# Nanobody mutants against an 8-oxo-dGTP diphosphatase

Target, 8-oxo-dGTP diphosphatase from Syntrophobacteraceae: MEDRDRAKQVTAAILLRGREVFIAQRPPGDRLAFRWEFPGGTVEEGETPEACLKREMEEEFGIQVQVLSFFARSLYRYDHGLIDLQAYRVRWTGGRLQPRVHAAVAWVPISRLDRYDLAPADRPFVQKLRCELDTKRK

Starting nanobody, numbered sequentially along the chain: QVQLVESGGGLVQAGGSLRLSCAASRSDVRLLLMGWYRQAPGKQRELVADIIISGNTRYADSVKGRFTIARDNAKNTAYLQMNSLKPEDTAVYYCNAQEEEEPGEQLWGQGTQVTVSS

The two are predicted to dock like this:
């Protein structure tokens, strides 16, 4: 197996509020600066994805979350490796939203997510969210 | 254009086994992710198992210990060995893949019916 196929495990939060989902805009100076994402972070050695996501949401936004279930997985190729992005459904359980690293945050109707310039790895999550919303409307 | 060709579905008695296969129509592309989702009538499509190009796997809790996913990167083919099948495994199984050259896009097979009779 080639070293370029070694994947870094990264988490993302699917945080819903009614028919809206929480997204955050990457800061300036980042490789994907100003692209939008479902926020999360890199899983550290010895850390579960669930623990990682709880830690990252507190560090980046000052909020506590409960991880509910796995949502979806997506891969993204960058210059020297792969990101293995694993998204989990979460519930906001405490804290006050204080974005600390991102350029902006938004609560976006799922039907309007296609108006946002999302990072490539995050794009498949949009389609799944829309499909789940359409199924519930039946 | 890459297409996913699925095979291996069918009717089987509870406790039996099936092996699903999913082959890409071209071997000259790189598939970062291959896997299966399933959809039973009246339910949402759910992950069954997937495997990334490096061999790391993920399984739904409901199939752990009974299903095994594997891939042959040279043939761009994935296999899902389904053992100890139960009536609740009855669904249409869809192969999916993510192509390296098409970031943000996913490929889907047309689906294969798996029916487990009690």
């Amino acid at each position: 197996m080639e070293d370029r196929d070694r994947a870094k495990q990264v988490t993302a939060a699917i945080l819903l509020r009614g028919r809206e989902v929480f997204i955050a805009q990457r800061p300036p100076g980042d490789r994907l600066a100003f692209r939008w994402e479902f926020p999360g972070g890199t899983v550290e050695e010895g850390e579960t994805p669930e623990a990682c996501l709880k830690r990252e949401m507190e560090e980046e936004f000052g909020i506590q979350v409960q991880v509910l279930s796995f949502f979806a997985r997506s891969l993204y190729r960058y210059d020297h490796g792969l990101i293995d992005l694993q998204a989990y459904r979460v519930r906001w359980t405490g804290g006050r939203l204080q974005p600390r690293v991102h350029a902006a945050v938004a609560w976006v109707p799922i039907s309007r997510l296609d108006r946002y310039d999302l990072a490539p790895a995050d794009r498949p999550f949009v389609q799944k969210l829309r499909c789940e919303l359409d199924t519930k409307r039946k | 254009q890459v297409q996913l060709v699925e095979s291996g579905g069918g009717l089987v008695q509870a406790g039996g086994s099936l092996r699903l296969s999913c082959a890409a129509s071209r071997s000259d592309v790189r598939l970062l992710l291959m896997g299966w989702y399933r959809q039973a009538p009246g339910k949402q499509r759910e992950l069954v198992a997937d495997i990334i190009i490096s061999g790391n796997t993920r399984y739904a809790d409901s199939v752990k210990g009974r299903f095994t996913i594997a891939r042959d990167n040279a043939k761009n083919t994935a296999y899902l060995q389904m053992n100890s099948l139960k009536p609740e495994d009855t669904a249409v199984y869809y192969c999916n893949a993510q192509e390296e050259e098409e970031p943000g896009e996913q490929l889907w097979g047309q689906g294969t019916q798996v029916t487990v009779s009690s």

Every structure and change in binding described here was computed rather than measured.

## 1. Arg30→Met

With Arg30→Met in CDR1, the binder's predicted affinity fell. The arginine had formed a salt bridge with target Asp5, despite lying near the positive charges of target Arg4 and Arg77. Methionine only grazed Arg77. Losing the bridge apparently outweighed both the relief from repulsion and a new hydrogen bond from binder Gln106 to the backbone of target Arg73.

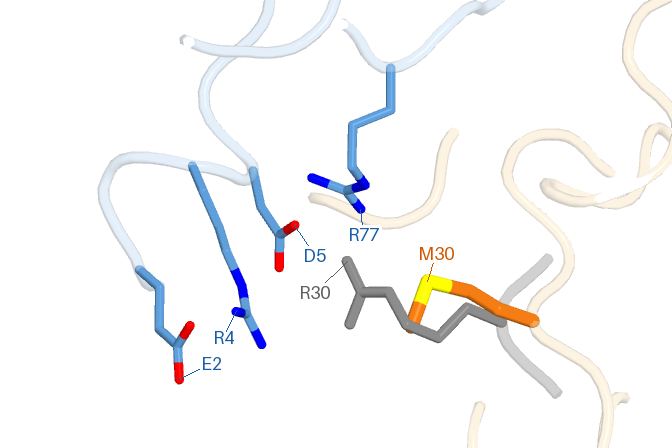
Arg30→Met, with the old side chain in gray, the new one in orange, and target Glu2, Arg4, Asp5 and Arg77 in blue. Here and below, any dashes link polar atoms that lie close in one sampled model; only those that persist from model to model count as bonds in the text.

## 2. Ile53→Lys

Predicted affinity for the Ile53→Lys mutant went down sharply. This CDR2 isoleucine had rested against target Asp5. Lysine might have paired with that acid, but the mutant could not be placed reliably on the target. The site may favor a compact, uncharged side chain.

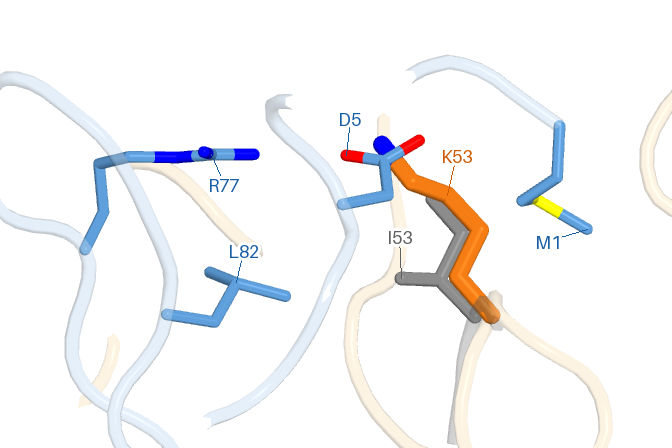
Ile53→Lys laid onto the earlier design's pose, with target Met1, Asp5, Arg77 and Leu82.

## 3. Gln98→Leu

Were Gln98→Leu adopted in CDR3, the target was expected to be held far more weakly. Glutamine had both lain against target Leu75 and hydrogen-bonded to its backbone. Leucine offered a hydrophobic surface but no side-chain hydrogen bond, which may explain why no convincing complex emerged.

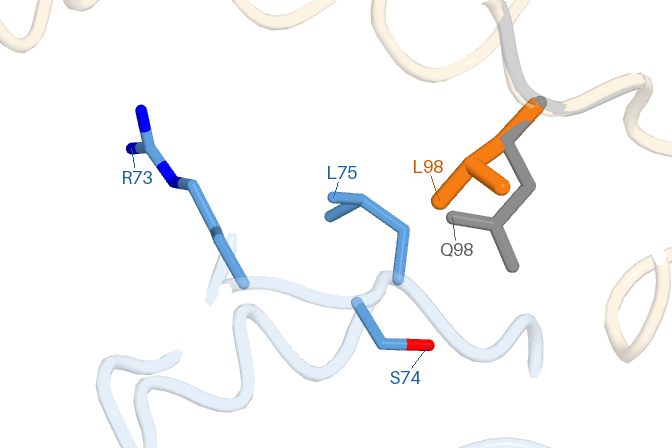
Gln98→Leu laid onto the earlier design's pose, with target Arg73, Ser74 and Leu75.

## 4. Glu101→Ser

Once Glu101→Ser was introduced, the nanobody was predicted to bind more tightly, and this mutant became the working design. Neither residue at this CDR3 position kept a steady contact with the target, although binder Arg30 now leaned against target Arg4. The contacts did not clearly explain the gain, which may have come indirectly through loop shape or charge.

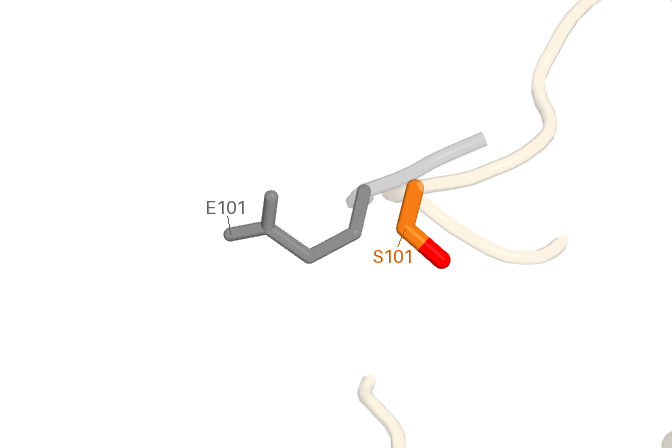
Glu101→Ser, with no target residue close enough to be drawn.

## 5. Ile53→Arg

The Ile53→Arg replacement severely compromised predicted affinity. Isoleucine had packed against target Asp5, whereas the arginine mutant had no dependable binding geometry. Together with the lysine result, this suggested that a nearby acid was not enough to make a long, positive side chain fit.

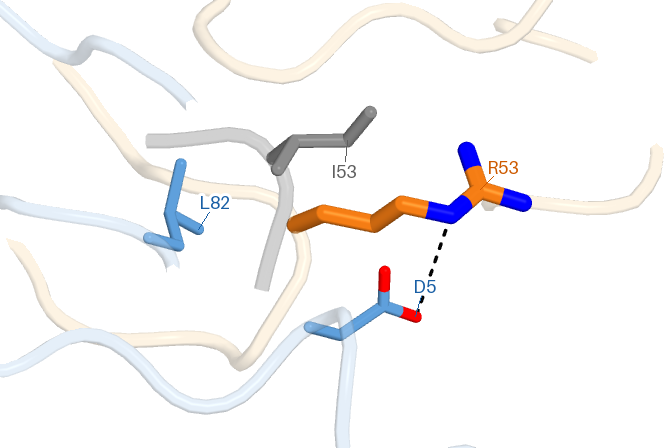
Ile53→Arg with target Asp5 and Leu82.

## 6. Arg30→Thr

In a word, the prediction for Arg30→Thr was worse. Arginine had bridged to target Asp5 and rested on target Arg4, while threonine made no lasting contact. It probably lacked both the reach and the charge to hold the target's N-terminal segment.

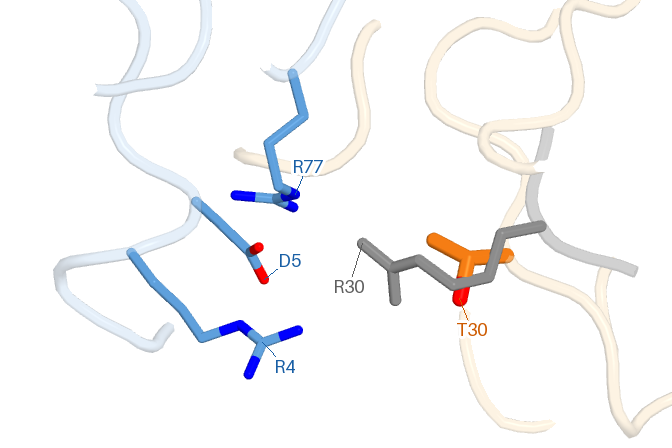
Arg30→Thr with target Arg4, Asp5 and Arg77.

## 7. Leu33→Val

With Leu33→Val in CDR1, computed affinity fell steeply. Leucine had packed against Arg73 on a target strand, and the shorter valine scarcely reached it. Binder Gln44 gained a contact with target Thr135, but this apparently could not make up for the looser fit around Arg73.

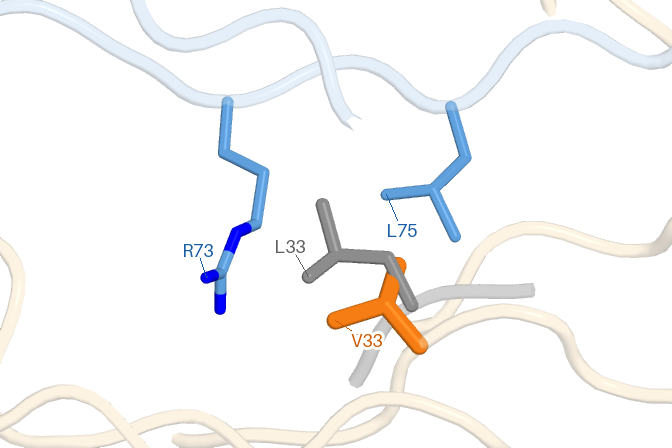
Leu33→Val with target Arg73 and Leu75.

## 8. Arg30→Leu

Predicted affinity for the Arg30→Leu mutant dropped greatly. Leucine only brushed target Arg4 and Arg77 and could not form the salt bridge to target Asp5. As with methionine, hydrophobic bulk seemed a poor substitute for that charge pair.

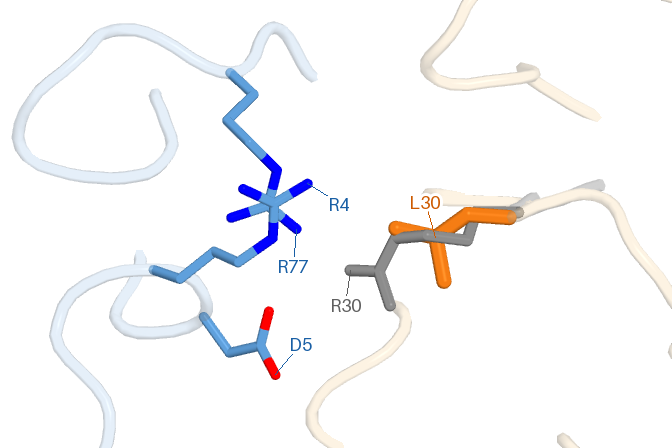
Arg30→Leu with target Arg4, Asp5 and Arg77.

## 9. Asn56→Trp

Were Asn56→Trp adopted in CDR2, the target was predicted to be held much more weakly. Asparagine had hydrogen-bonded to target Arg73, and with tryptophan the binder's placement became uncertain. The large ring may have crowded a spot suited to a small polar group.

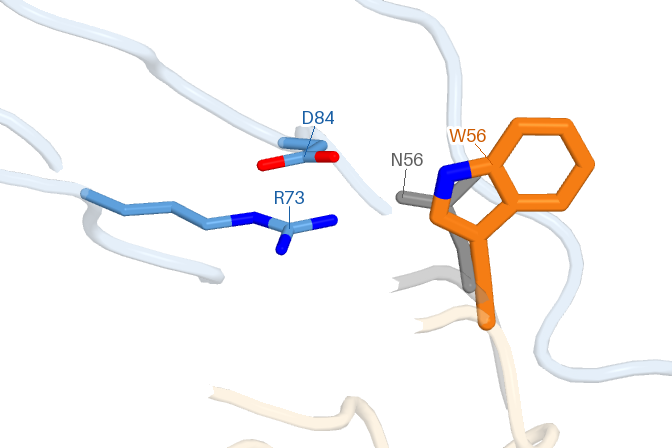
Asn56→Trp with target Arg73 and Asp84.

## 10. Leu33→Phe

Once Leu33→Phe was introduced, modelled binding tightened, and Phe33 joined Ser101 in the working design. Like leucine, phenylalanine lay against target Arg73. A broad aromatic face can cover an arginine well and attract its charge, a plausible reason for the gain that also fitted valine's poor showing.

Some contacts lapsed along the way: binder Arg30 no longer packed against target Arg4, binder Leu32 left target Leu82, and binder Asn56 lost its hydrogen bond to target Arg73. That bond therefore appeared dispensable.

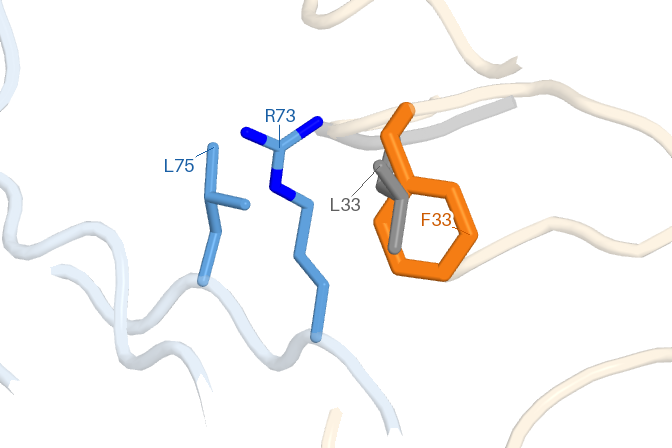
Leu33→Phe with target Arg73 and Leu75.

## 11. Arg58→His

The Arg58→His replacement in CDR2 boosted predicted affinity and was carried into the working design. Arginine had touched target Phe70 and hydrogen-bonded to target Gln86 and Tyr88, but it had also put a positive charge beside target Arg73. Histidine gave up those contacts to pack against Arg73 and hydrogen-bond with it. Being smaller and mostly neutral, it likely turned a repulsion into an attraction.

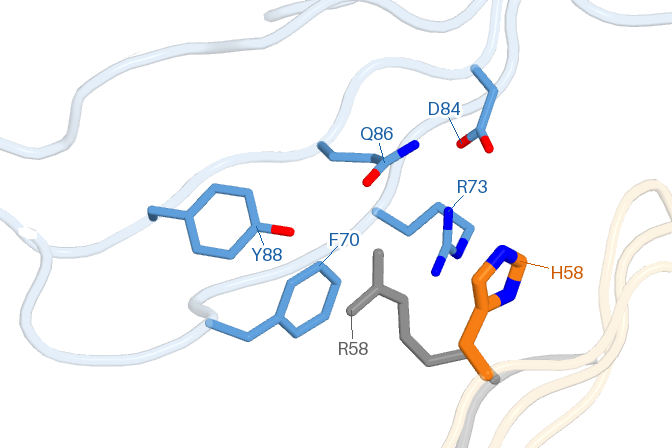
Arg58→His with target Phe70, Arg73, Asp84, Gln86 and Tyr88.

## 12. Arg30→Ser

Summed up briefly, the prediction for Arg30→Ser was far worse. The salt bridge to target Asp5 disappeared, and serine found no stable partner. Elsewhere, binder Gln44 hydrogen-bonded to target Arg89, the backbone of binder Arg45 did so to target Lys128, and binder Glu100 settled against target Arg77. These additions did not compensate, again pointing to the value of the bridge.

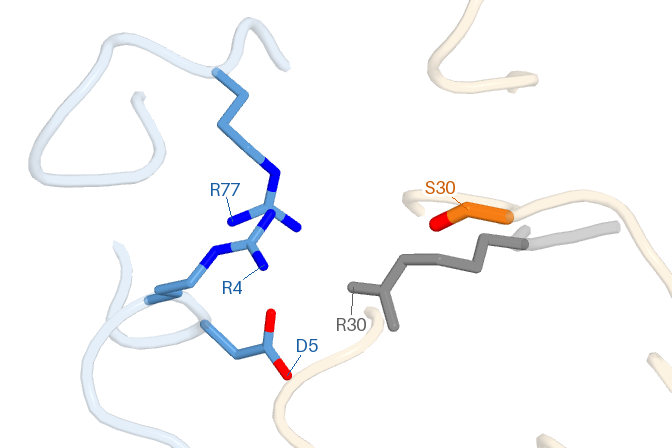
Arg30→Ser with target Arg4, Asp5 and Arg77.

## 13. Phe33→Leu

With the reversion Phe33→Leu, predicted affinity fell. Leucine still touched target Arg73, but binder Gln106 lost a hydrogen bond to that residue's backbone. New contacts from binder Leu32, Tyr37 and Gln44 to target Leu82, Lys128 and Thr135, respectively, did not rescue the mutant. The preference for an aromatic ring thus held with His58 in the binder, and Phe33 stayed.

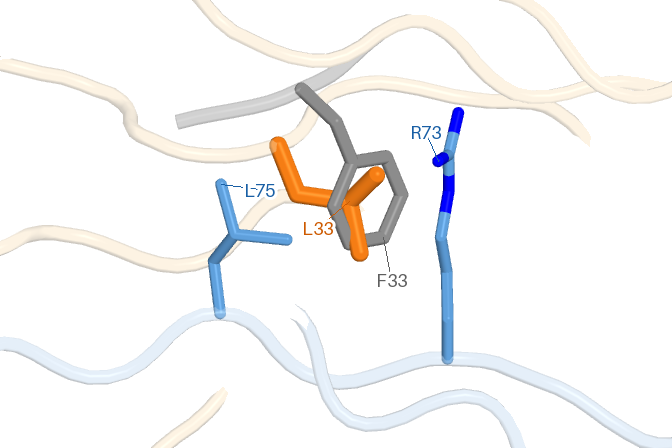
Phe33→Leu with target Arg73 and Leu75.

## 14. Asp50→Ile

Predicted affinity for the Asp50→Ile mutant went far down. This CDR2 aspartate had sat against target Arg73 and formed a salt bridge with it. The isoleucine mutant yielded no trustworthy arrangement of the complex, perhaps because the binder could not readily enclose that arginine without supplying a countercharge.

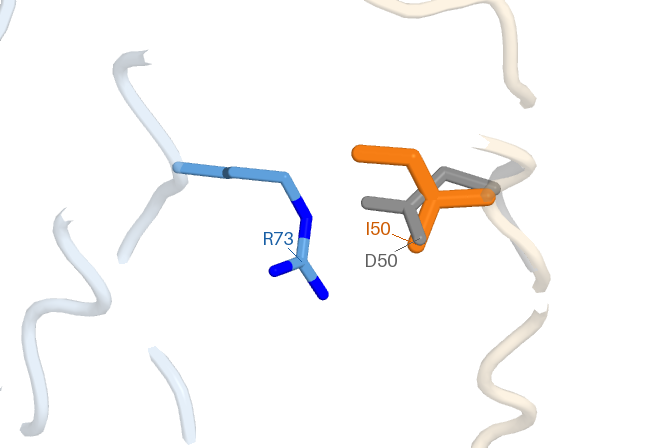
Asp50→Ile laid onto the earlier design's pose, with target Arg73.

## 15. Ser54→Pro

Were Ser54→Pro adopted in CDR2, the expected hold on the target would be much weaker. Serine had contacted target Met1, whereas the proline mutant could not be positioned with confidence. Proline restricts the backbone and lacks an amide hydrogen, so it may have distorted the loop.

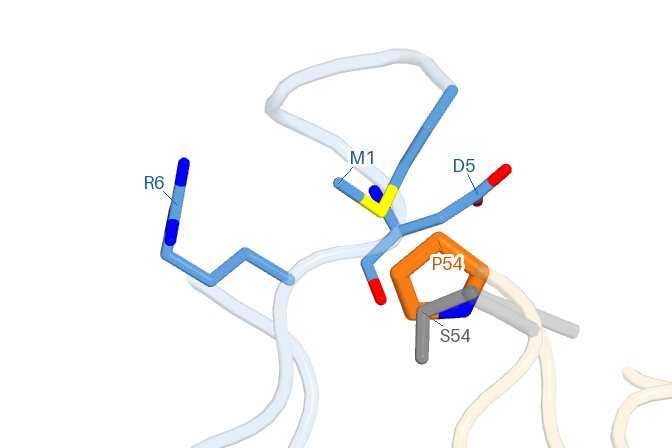
Ser54→Pro laid onto the earlier design's pose, with target Met1, Asp5 and Arg6.

## 16. Ser54→Ile

Once Ser54→Ile was introduced, the nanobody was predicted to bind far more weakly. Where serine had met target Met1, isoleucine pressed against target Asp5 and Arg6. Binder Ile53 lost its contact with Asp5, and binder Arg30 lost both its bridge to Asp5 and its closeness to target Arg4. The bulkier side chain seemed to win its contacts at the expense of more useful ones.

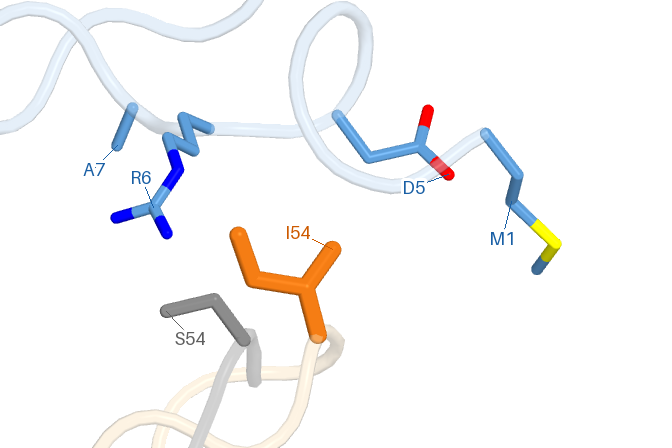
Ser54→Ile with target Met1, Asp5, Arg6 and Ala7.

## 17. Glu100→Tyr

Put briefly, predicted binding with Glu100→Tyr was much worse. The CDR3 glutamate had formed a salt bridge with target Arg77, and the tyrosine mutant had no well-defined binding mode. Loss of the negative charge was the likeliest cause, though the ring's bulk may have contributed.

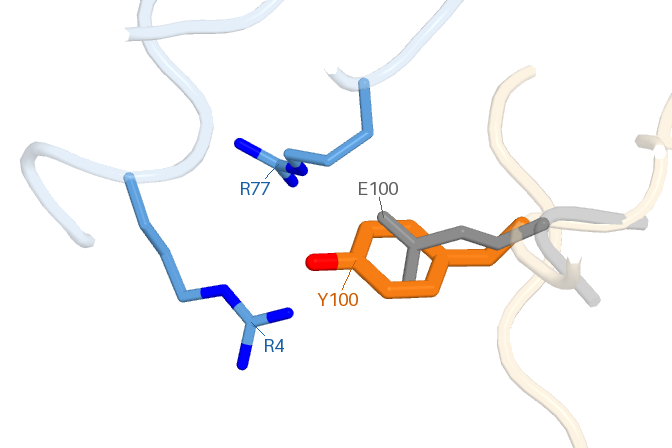
Glu100→Tyr laid onto the earlier design's pose, with target Arg4 and Arg77.

## The resulting design

The best design carried Leu33→Phe, Arg58→His and Glu101→Ser. Its predicted binding was far better than that of the starting nanobody, and its interface was modelled with confidence.

Final sequence: QVQLVESGGGLVQAGGSLRLSCAASRSDVRLLFMGWYRQAPGKQRELVADIIISGNTHYADSVKGRFTIARDNAKNTAYLQMNSLKPEDTAVYYCNAQEESEPGEQLWGQGTQVTVSS

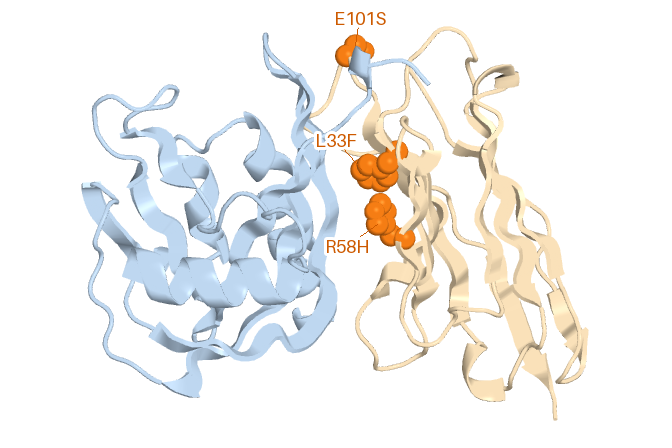
The whole final complex, with the target in pale blue, the binder in pale orange and the side chains that differ from the start as orange spheres.

## What this target wanted from a binder

The predictions favored surrounding target Arg73 with complementary binder side chains: an acid at 50, an aromatic ring at 33 and a mostly neutral hydrogen-bonding histidine at 58. They also favored keeping the salt bridges from binder Arg30 to target Asp5 and from binder Glu100 to target Arg77, along with the hydrogen bond from binder Gln98 to the backbone of target Leu75.

Near the target's N-terminus, binder Ile53 and Ser54 outperformed the alternatives tried. Serine was preferred to glutamate at binder position 101, despite making no steady contact. Binder Leu32 and Ile52 against target Leu75, and binder Leu47 against target Phe70, supplied hydrophobic packing but were never varied.

In the binder, the predictions argued against smaller aliphatic residues at 33, long positive side chains at 53, proline or isoleucine at 54, and tryptophan at 56. They consistently disfavored giving up the charged or polar partners at 30, 50, 98 and 100, even where new contacts appeared elsewhere.